Scientist: What surface does the nanobody cover on this target, the acyl-coenzyme A thioesterase THEM4 from Vibrio? I'm numbering both chains sequentially, without an antibody scheme.

Target: MFIHTPINHQQCAVCCQPFFNSHSVIQFRVMSDGGVLGEIVATEKVQGYQGVMQGGAISALHDTAMTHCLFSRNVCAMTAQLNVRFIKPVPLHTLIQVEAHCVKSKRGLYVLQSSIFINGQCYSTAEAKFMEHRCTA

Starting binder: DVQLQESGGGLVQAGGSLRLSCAASGSVDDFWLMGWWRQAPGKEREFVARITNVGAIRLADSVKGRFTISIDSAENTLALQMNRLKPEDTAVYYCFALDDEEYWGQGTQVTVSS

Here is the predicted structure of the unmutated complex.
Amino acid sequence: MFIHTPINHQQCAVCCQPFFNSHSVIQFRVMSDGGVLGEIVATEKVQGYQGVMQGGAISALHDTAMTHCLFSRNVCAMTAQLNVRFIKPVPLHTLIQVEAHCVKSKRGLYVLQSSIFINGQCYSTAEAKFMEHRCTA
Amino acid sequence: DVQLQESGGGLVQAGGSLRLSCAASGSVDDFWLMGWWRQAPGKEREFVARITNVGAIRLADSVKGRFTISIDSAENTLALQMNRLKPEDTAVYYCFALDDEEYWGQGTQVTVSS
């Protein structure tokens, strides 16, 4: 089941418009373990150094995956802290999978983790804290 | 420095089972993820299974329903239970762990005869 964005998020540059390439909008689906999976091919639109994805775009991919994990639970939240590790350069023109899971939640604070894979190998990880806010605002 | 040591490989007939174990010098609970990869002669190393520090499991399509990955925190090991083995499962199996760096074991041979 694909995850739909809430009303106050429908103008998102990353997940509601082509961002990582010029032709597709990234979509997320719920996995059997309660996490979410997104797939996308990055192009020169988000290139940093020659042939590789720009670090800020990698960070945006992590953030949108974790945000959609919260959407799948009917939670709207703002990113309060994002820690990204860049393990290997992420090549362009390759199918990228990003997975995100909620690690814990308490009193409107959510801690999530995200991992980026290509062919089963992990290229980047992230952990983030999100603060709940209203979906209608 | 993290060291990984695989055990449990061997020769088995098609349809049989094997259980691989991977001992780690650090705590298995401290890695972002651990997993198993395999390499058959003349082929590239390929993904088999992984488990993350939040318990999220992913298996390669070729082993779904036959293989199970788990972490035993009490024994400080990663395990791969391999059931209904096929000749195409023949390979060297490598334990893998990730924190800020990647760590690989030396590998253990699994041979499945017809």
């Amino acid at each position: 089941m694909f995850i739909h964005t809430p009303i106050n998020h429908q103008q998102c540059a990353v997940c509601c418009q082509p961002f990582f390439n010029s032709h597709s909008v990234i979509q997320f689906r719920v996995m059997s373990d309660g996490g979410v999976l997104g797939e996308i091919v990055a192009t020169e639109k988000v290139q940093g150094y020659q042939g590789v994805m720009q670090g800020g775009a990698i960070s945006a991919l992590h953030d949108t995956a974790m945000t959609h994990c919260l959407f799948s639970r009917n939670v709207c939240a703002m990113t309060a802290q994002l820690n990204v590790r860049f393990i290997k350069p992420v090549p362009l023109h390759t199918l990228i999978q990003v997975e995100a899971h909620c690690v814990k939640s308490k009193r409107g604070l959510y801690v999530l983790q995200s991992s980026i894979f290509i062919n089963g190998q992990c290229y980047s990880t992230a952990e983030a804290k999100f603060m709940e806010h209203r979906c209608t605002a | 420095d993290v060291q990984l040591q695989e055990s449990g490989g061997g020769l088995v007939q098609a349809g049989g089972s094997l259980r691989l174990s991977c001992a780690a010098s650090g705590s298995v609970d401290d890695f972002w993820l651990m997993g198993w990869w395999r390499q058959a002669p003349g082929k590239e190393r390929e993904f088999v299974a992984r488990i993350t520090n939040v318990g999220a499991i992913r298996l390669a399509d070729s082993v779904k329903g036959r293989f199970t990955i788990s972490i035993d925190s009490a024994e400080n090991t990663l395990a791969l239970q391999m059931n209904r083995l096929k000749p195409e499962d023949t390979a060297v199996y490598y334990c893998f762990a990730l924190d800020d760096e990647e760590y690989w074991g030396q590998g253990t041979q699994v041979t499945v005869s017809s």

Colleague: Mostly strands, with a few adjoining loops, mixing hydrophobic, polar and charged side chains. All the structures and binding outcomes here are computer predictions, not measurements.

Scientist: Does W32Y with E102D strengthen the binder's hold?

Colleague: No, predicted binding gets much weaker. The binder's W32, in CDR1, lies against target Q113, T125 and A126 and hydrogen-bonds to S115, while its E102, in CDR3, forms a salt bridge with target K88. Both replacements are smaller and may fall short, but this design can't be placed reliably, so its contacts are unknown.

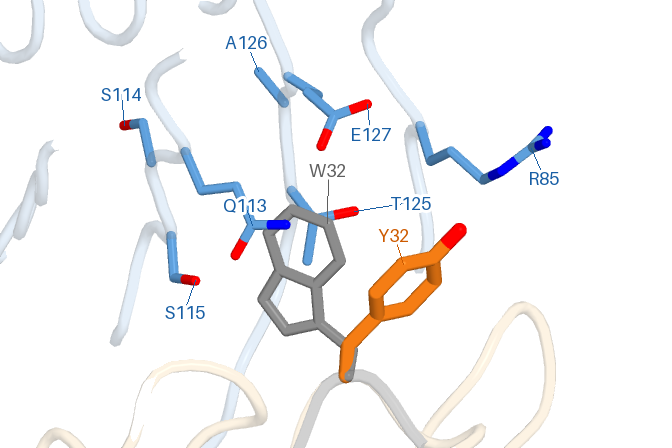
W32Y on the earlier pose near target Q113, S115 and T125, with the old side chain gray, the new orange and target residues blue. Here and below, any dashes link polar atoms that lie close in one sampled model; the text goes by what most predictions agree on, which may be fewer bonds.

Scientist: What's the likely effect of R50K with E102D?

Colleague: Likely a large loss in binding, with no dependable pose. The binder's R50, in CDR2, pairs with target E99 and rests on F117. Lysine keeps the charge but lacks arginine's flat, branched tip. E102D appears in both designs so far, though, and could account for either loss.

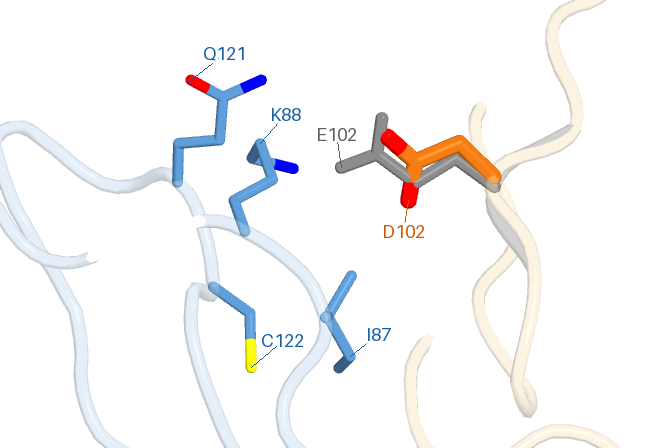
E102D on the earlier pose near target I87 and K88.

Scientist: Will the target be bound less tightly after D100S?

Colleague: Yes, far less tightly, the model predicts. The binder's D100, in CDR3, touches target R85 and makes a salt bridge with it. Serine has no charge to offer, which may matter in this setting, although its placement is uncertain.

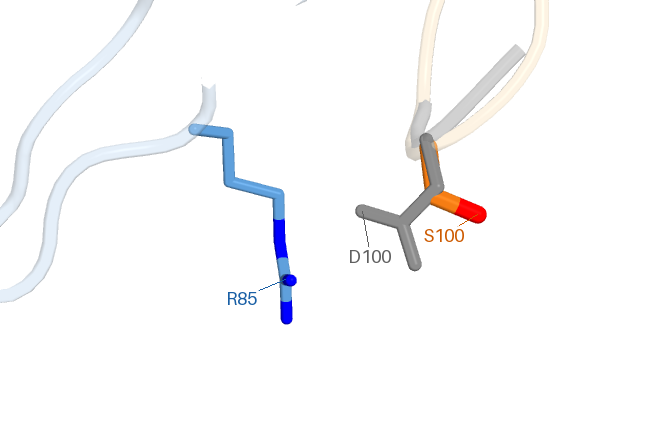
D100S on the earlier pose beside target R85.

Scientist: Do D30G and D99K strengthen binding?

Colleague: Yes, predicted binding improves, and this becomes the working design. Binder position 30, in CDR1, makes no lasting contact before or after. D99 in CDR3 makes none either, but K99 gains a backbone hydrogen bond to target R85, while D100 loses its salt bridge there. The loop may settle differently, though neither replacement can be credited alone.

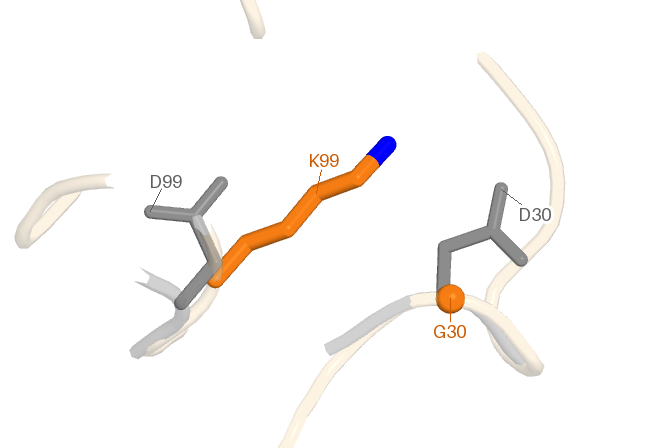
D99K and D30G, with no target residue close enough to be drawn.

Scientist: What should we expect from L98N with E101Y?

Colleague: Likely a large drop in binding. In the binder's CDR3, L98 sits against target I87 and C122, and E101 only grazes R85. A polar asparagine may suit that hydrophobic patch poorly, or tyrosine may crowd the loop. Without a trustworthy pose, I can't separate them.

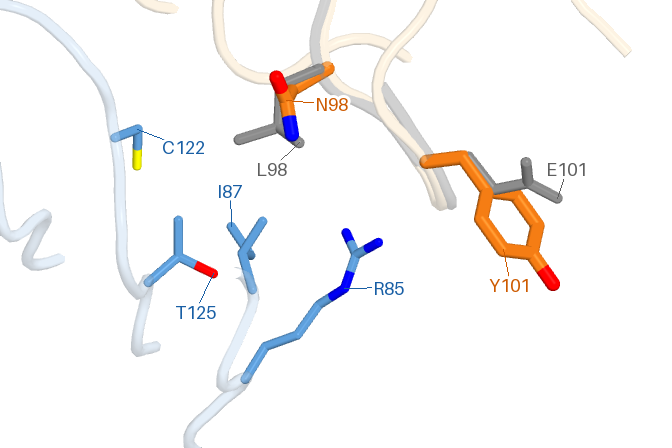
L98N and E101Y on the earlier pose near target R85, I87 and C122.

Scientist: Is the target held less tightly after V54L?

Colleague: Yes, much less tightly in the prediction. The binder's V54, in CDR2, leans on target H101. Leucine is also hydrophobic but reaches farther, which the loop as it stands may not accommodate. No convincing arrangement emerges to confirm that.

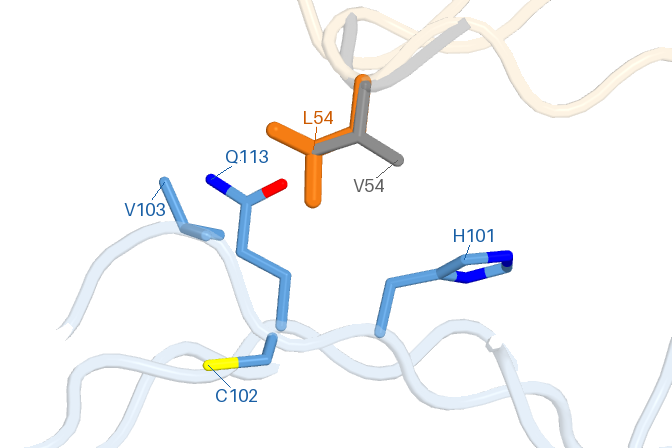
V54L on the earlier pose near target H101, V103 and Q113.

Scientist: Does W32S with R50S strengthen the hold?

Colleague: No, computed binding gets far weaker, and the pose is unresolved. Binder W32 covers target Q113 and T125 and bonds to S115, while R50 engages E99 and F117. Two small serines would plausibly give up much of that surface, along with the salt bridge.

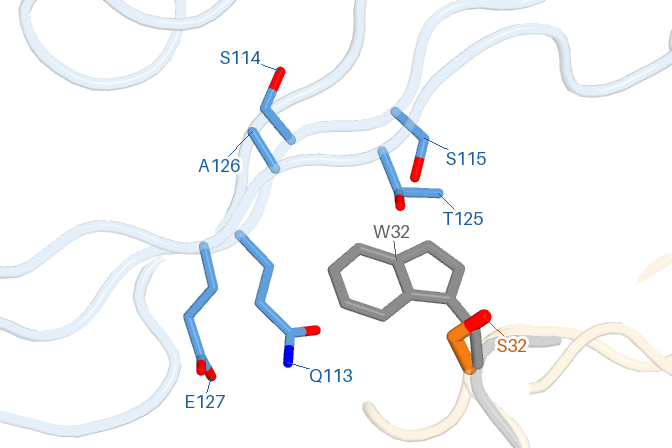
W32S on the earlier pose near target Q113, S115 and T125.

Scientist: What's the likely effect of R50M with V54T?

Colleague: Likely a steep loss in binding. Methionine might still reach target F117 but can't balance E99's charge, and threonine puts a hydroxyl where valine meets target H101. Either could hurt, and the model gives no firm placement.

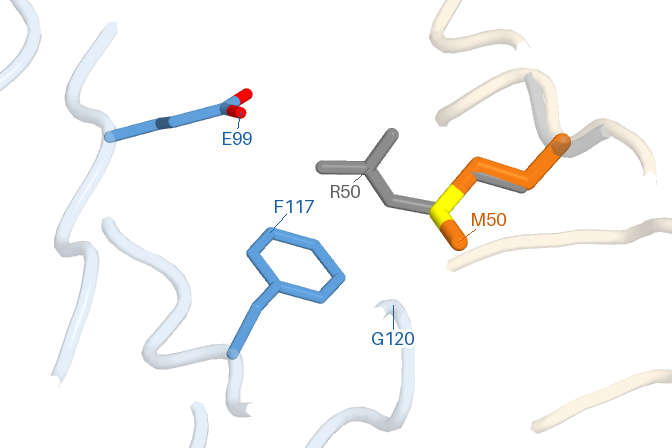
R50M on the earlier pose near target E99 and F117.

Scientist: Will the target be bound less tightly after V54T with L98V?

Colleague: Yes, predicted binding is much looser. Besides adding that polarity near target H101, this shortens the binder side chain that reaches target I87 and C122. Being hydrophobic may not be enough at 98, but the new contacts are uncertain and V54T could be responsible.

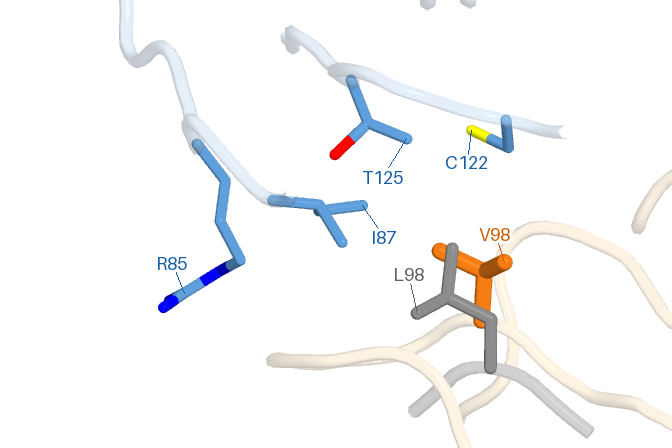
L98V near target I87 and C122.

Scientist: Does T52N strengthen binding?

Colleague: Yes, it's predicted to, and it joins D30G and D99K in the working design. The binder's T52, in CDR2, has no persistent contact, whereas N52 hydrogen-bonds to target H101. Binder A56 also gains contact with target D33. Asparagine's amide reaches farther than threonine's hydroxyl and may help seat the loop.

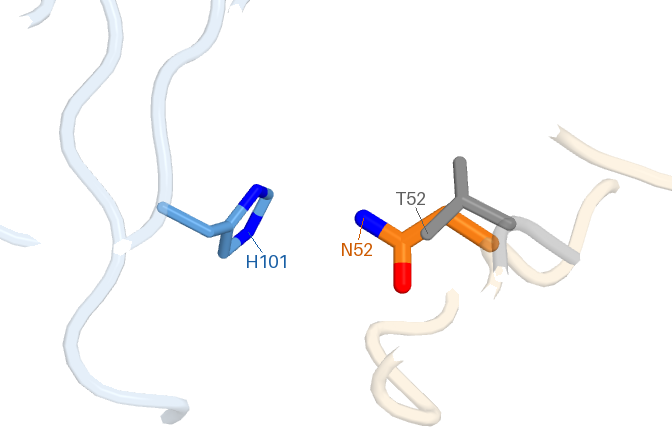
T52N beside target H101.

Scientist: What would N53Y with R58K likely do?

Colleague: Likely weaken binding greatly. In the binder's CDR2, N53 hydrogen-bonds to target Q113, and R58 lies against target M31 and E99 with salt bridges to both D33 and E99. Tyrosine may be too bulky, and lysine less able to span two acids. That's inference, since the pose is unreliable.

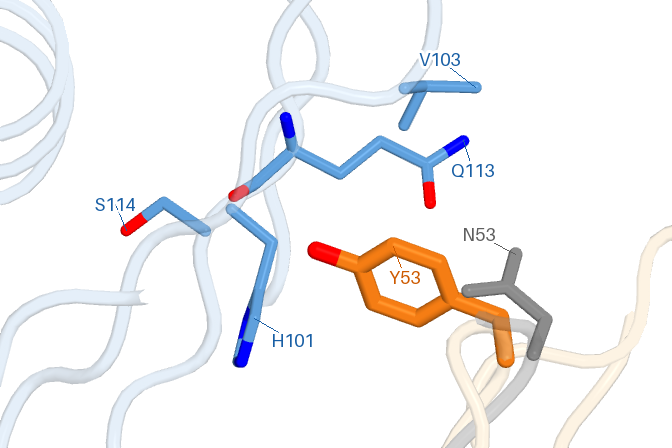
N53Y near target H101, V103 and Q113.

Scientist: Is the target bound less tightly after V54L with I57S?

Colleague: No, more tightly in the model, and both carry into the working design. Binder V54 by now touches target H101 and V103, and leucine adds Q113. Position 57, also in CDR2, just brushes target D33 either way, and N52 loses its bond to H101. Given V54L's earlier predicted loss, leucine's extra reach seems to help only with suitable neighbors, perhaps N52, S57 or both.

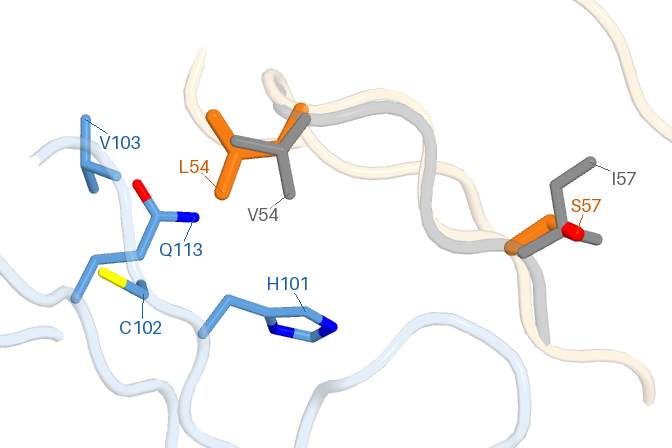
V54L and I57S, with target H101, V103 and Q113.

Scientist: Do N53R and L54M strengthen the hold?

Colleague: No, modelled binding gets far weaker. Binder position 53 trades its hydrogen bond to target Q113 for glancing contact with Q113 and E127. M54 keeps target V103 but loses H101 and Q113. These longer, flexible side chains seem to fit less snugly.

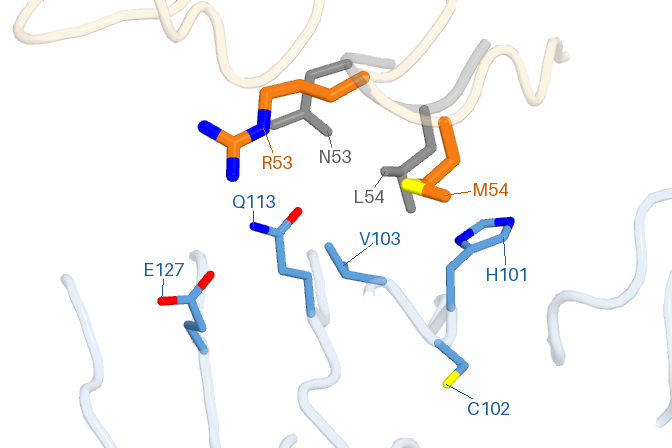
L54M and N53R near target H101, V103, Q113 and E127.

Scientist: What's the likely effect of L54I with R58K?

Colleague: Likely a loss in binding, though a less severe one. Isoleucine branches nearer the backbone, keeping target H101 and V103 but missing Q113. K58 retains the salt bridge to target E99 but loses D33 and the packing against M31 and E99. Both losses may contribute.

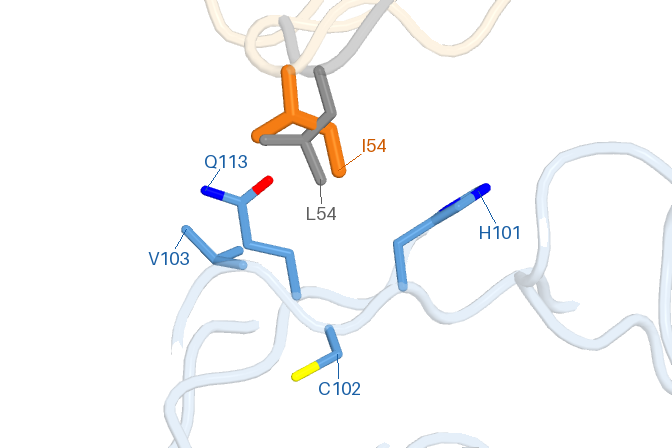
L54I near target H101, V103 and Q113.

Scientist: Will the target be bound less tightly after D100S in this working design?

Colleague: No, about equally tightly by the prediction, so D100 stays. It now makes a backbone hydrogen bond to target R85, and serine does the same. With the salt bridge already gone, the charge appears dispensable, unlike in the starting binder.

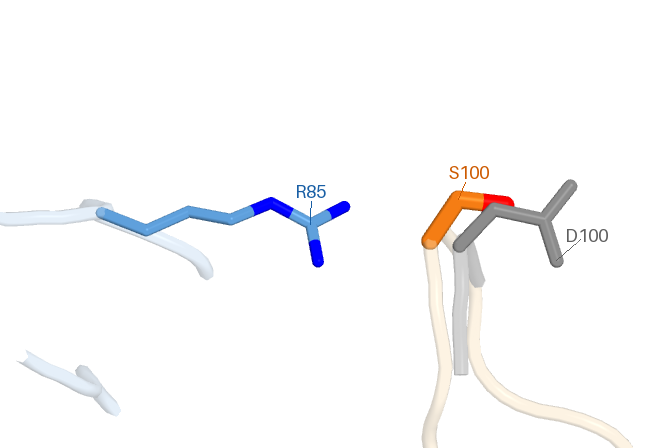
D100S beside target R85.

Scientist: Which design comes out best overall?

Colleague: The one carrying D30G, T52N, V54L, I57S and D99K. Its predicted binding is far better than at the start, with moderate confidence in the interface.

Final binder: DVQLQESGGGLVQAGGSLRLSCAASGSVDGFWLMGWWRQAPGKEREFVARINNLGASRLADSVKGRFTISIDSAENTLALQMNRLKPEDTAVYYCFALKDEEYWGQGTQVTVSS

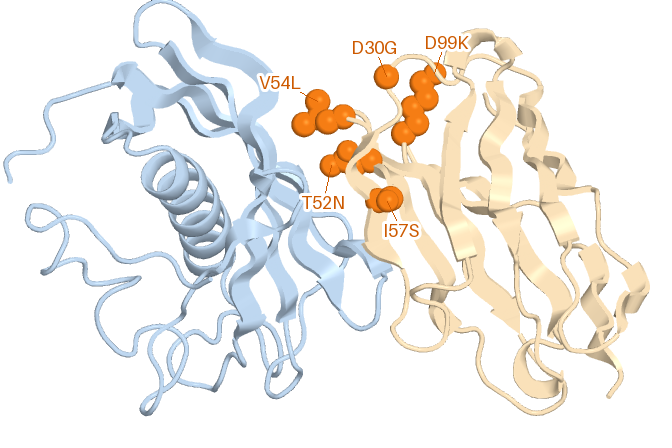
The final complex, with the target pale blue, the binder pale orange and changed side chains as orange spheres.

Scientist: So what does this target want from a binder?

Colleague: The predictions favor a broad aromatic, W32, over target Q113 and T125, and hydrophobic L98 against I87 and C122. Binder L33 adds cover over F117 and C122, and framework W37 and F47 sit around G120, though those three are never varied. They favor arginines at binder 50 and 58 facing the target's E99 and D33, and acidic E102 facing K88. In CDR2 they favor small amides at 52 and 53 and, alongside N52 and S57, leucine at 54 spanning target H101, V103 and Q113. With G30 and K99 present, backbone bonds seem sufficient at target R85.

They disfavor shrinking W32 or L98, replacing either arginine, shortening E102, enlarging N53, or putting threonine, methionine or isoleucine at 54, although all that evidence comes from paired replacements. And as V54L and D100S show, a replacement's predicted effect can change with the rest of the binder.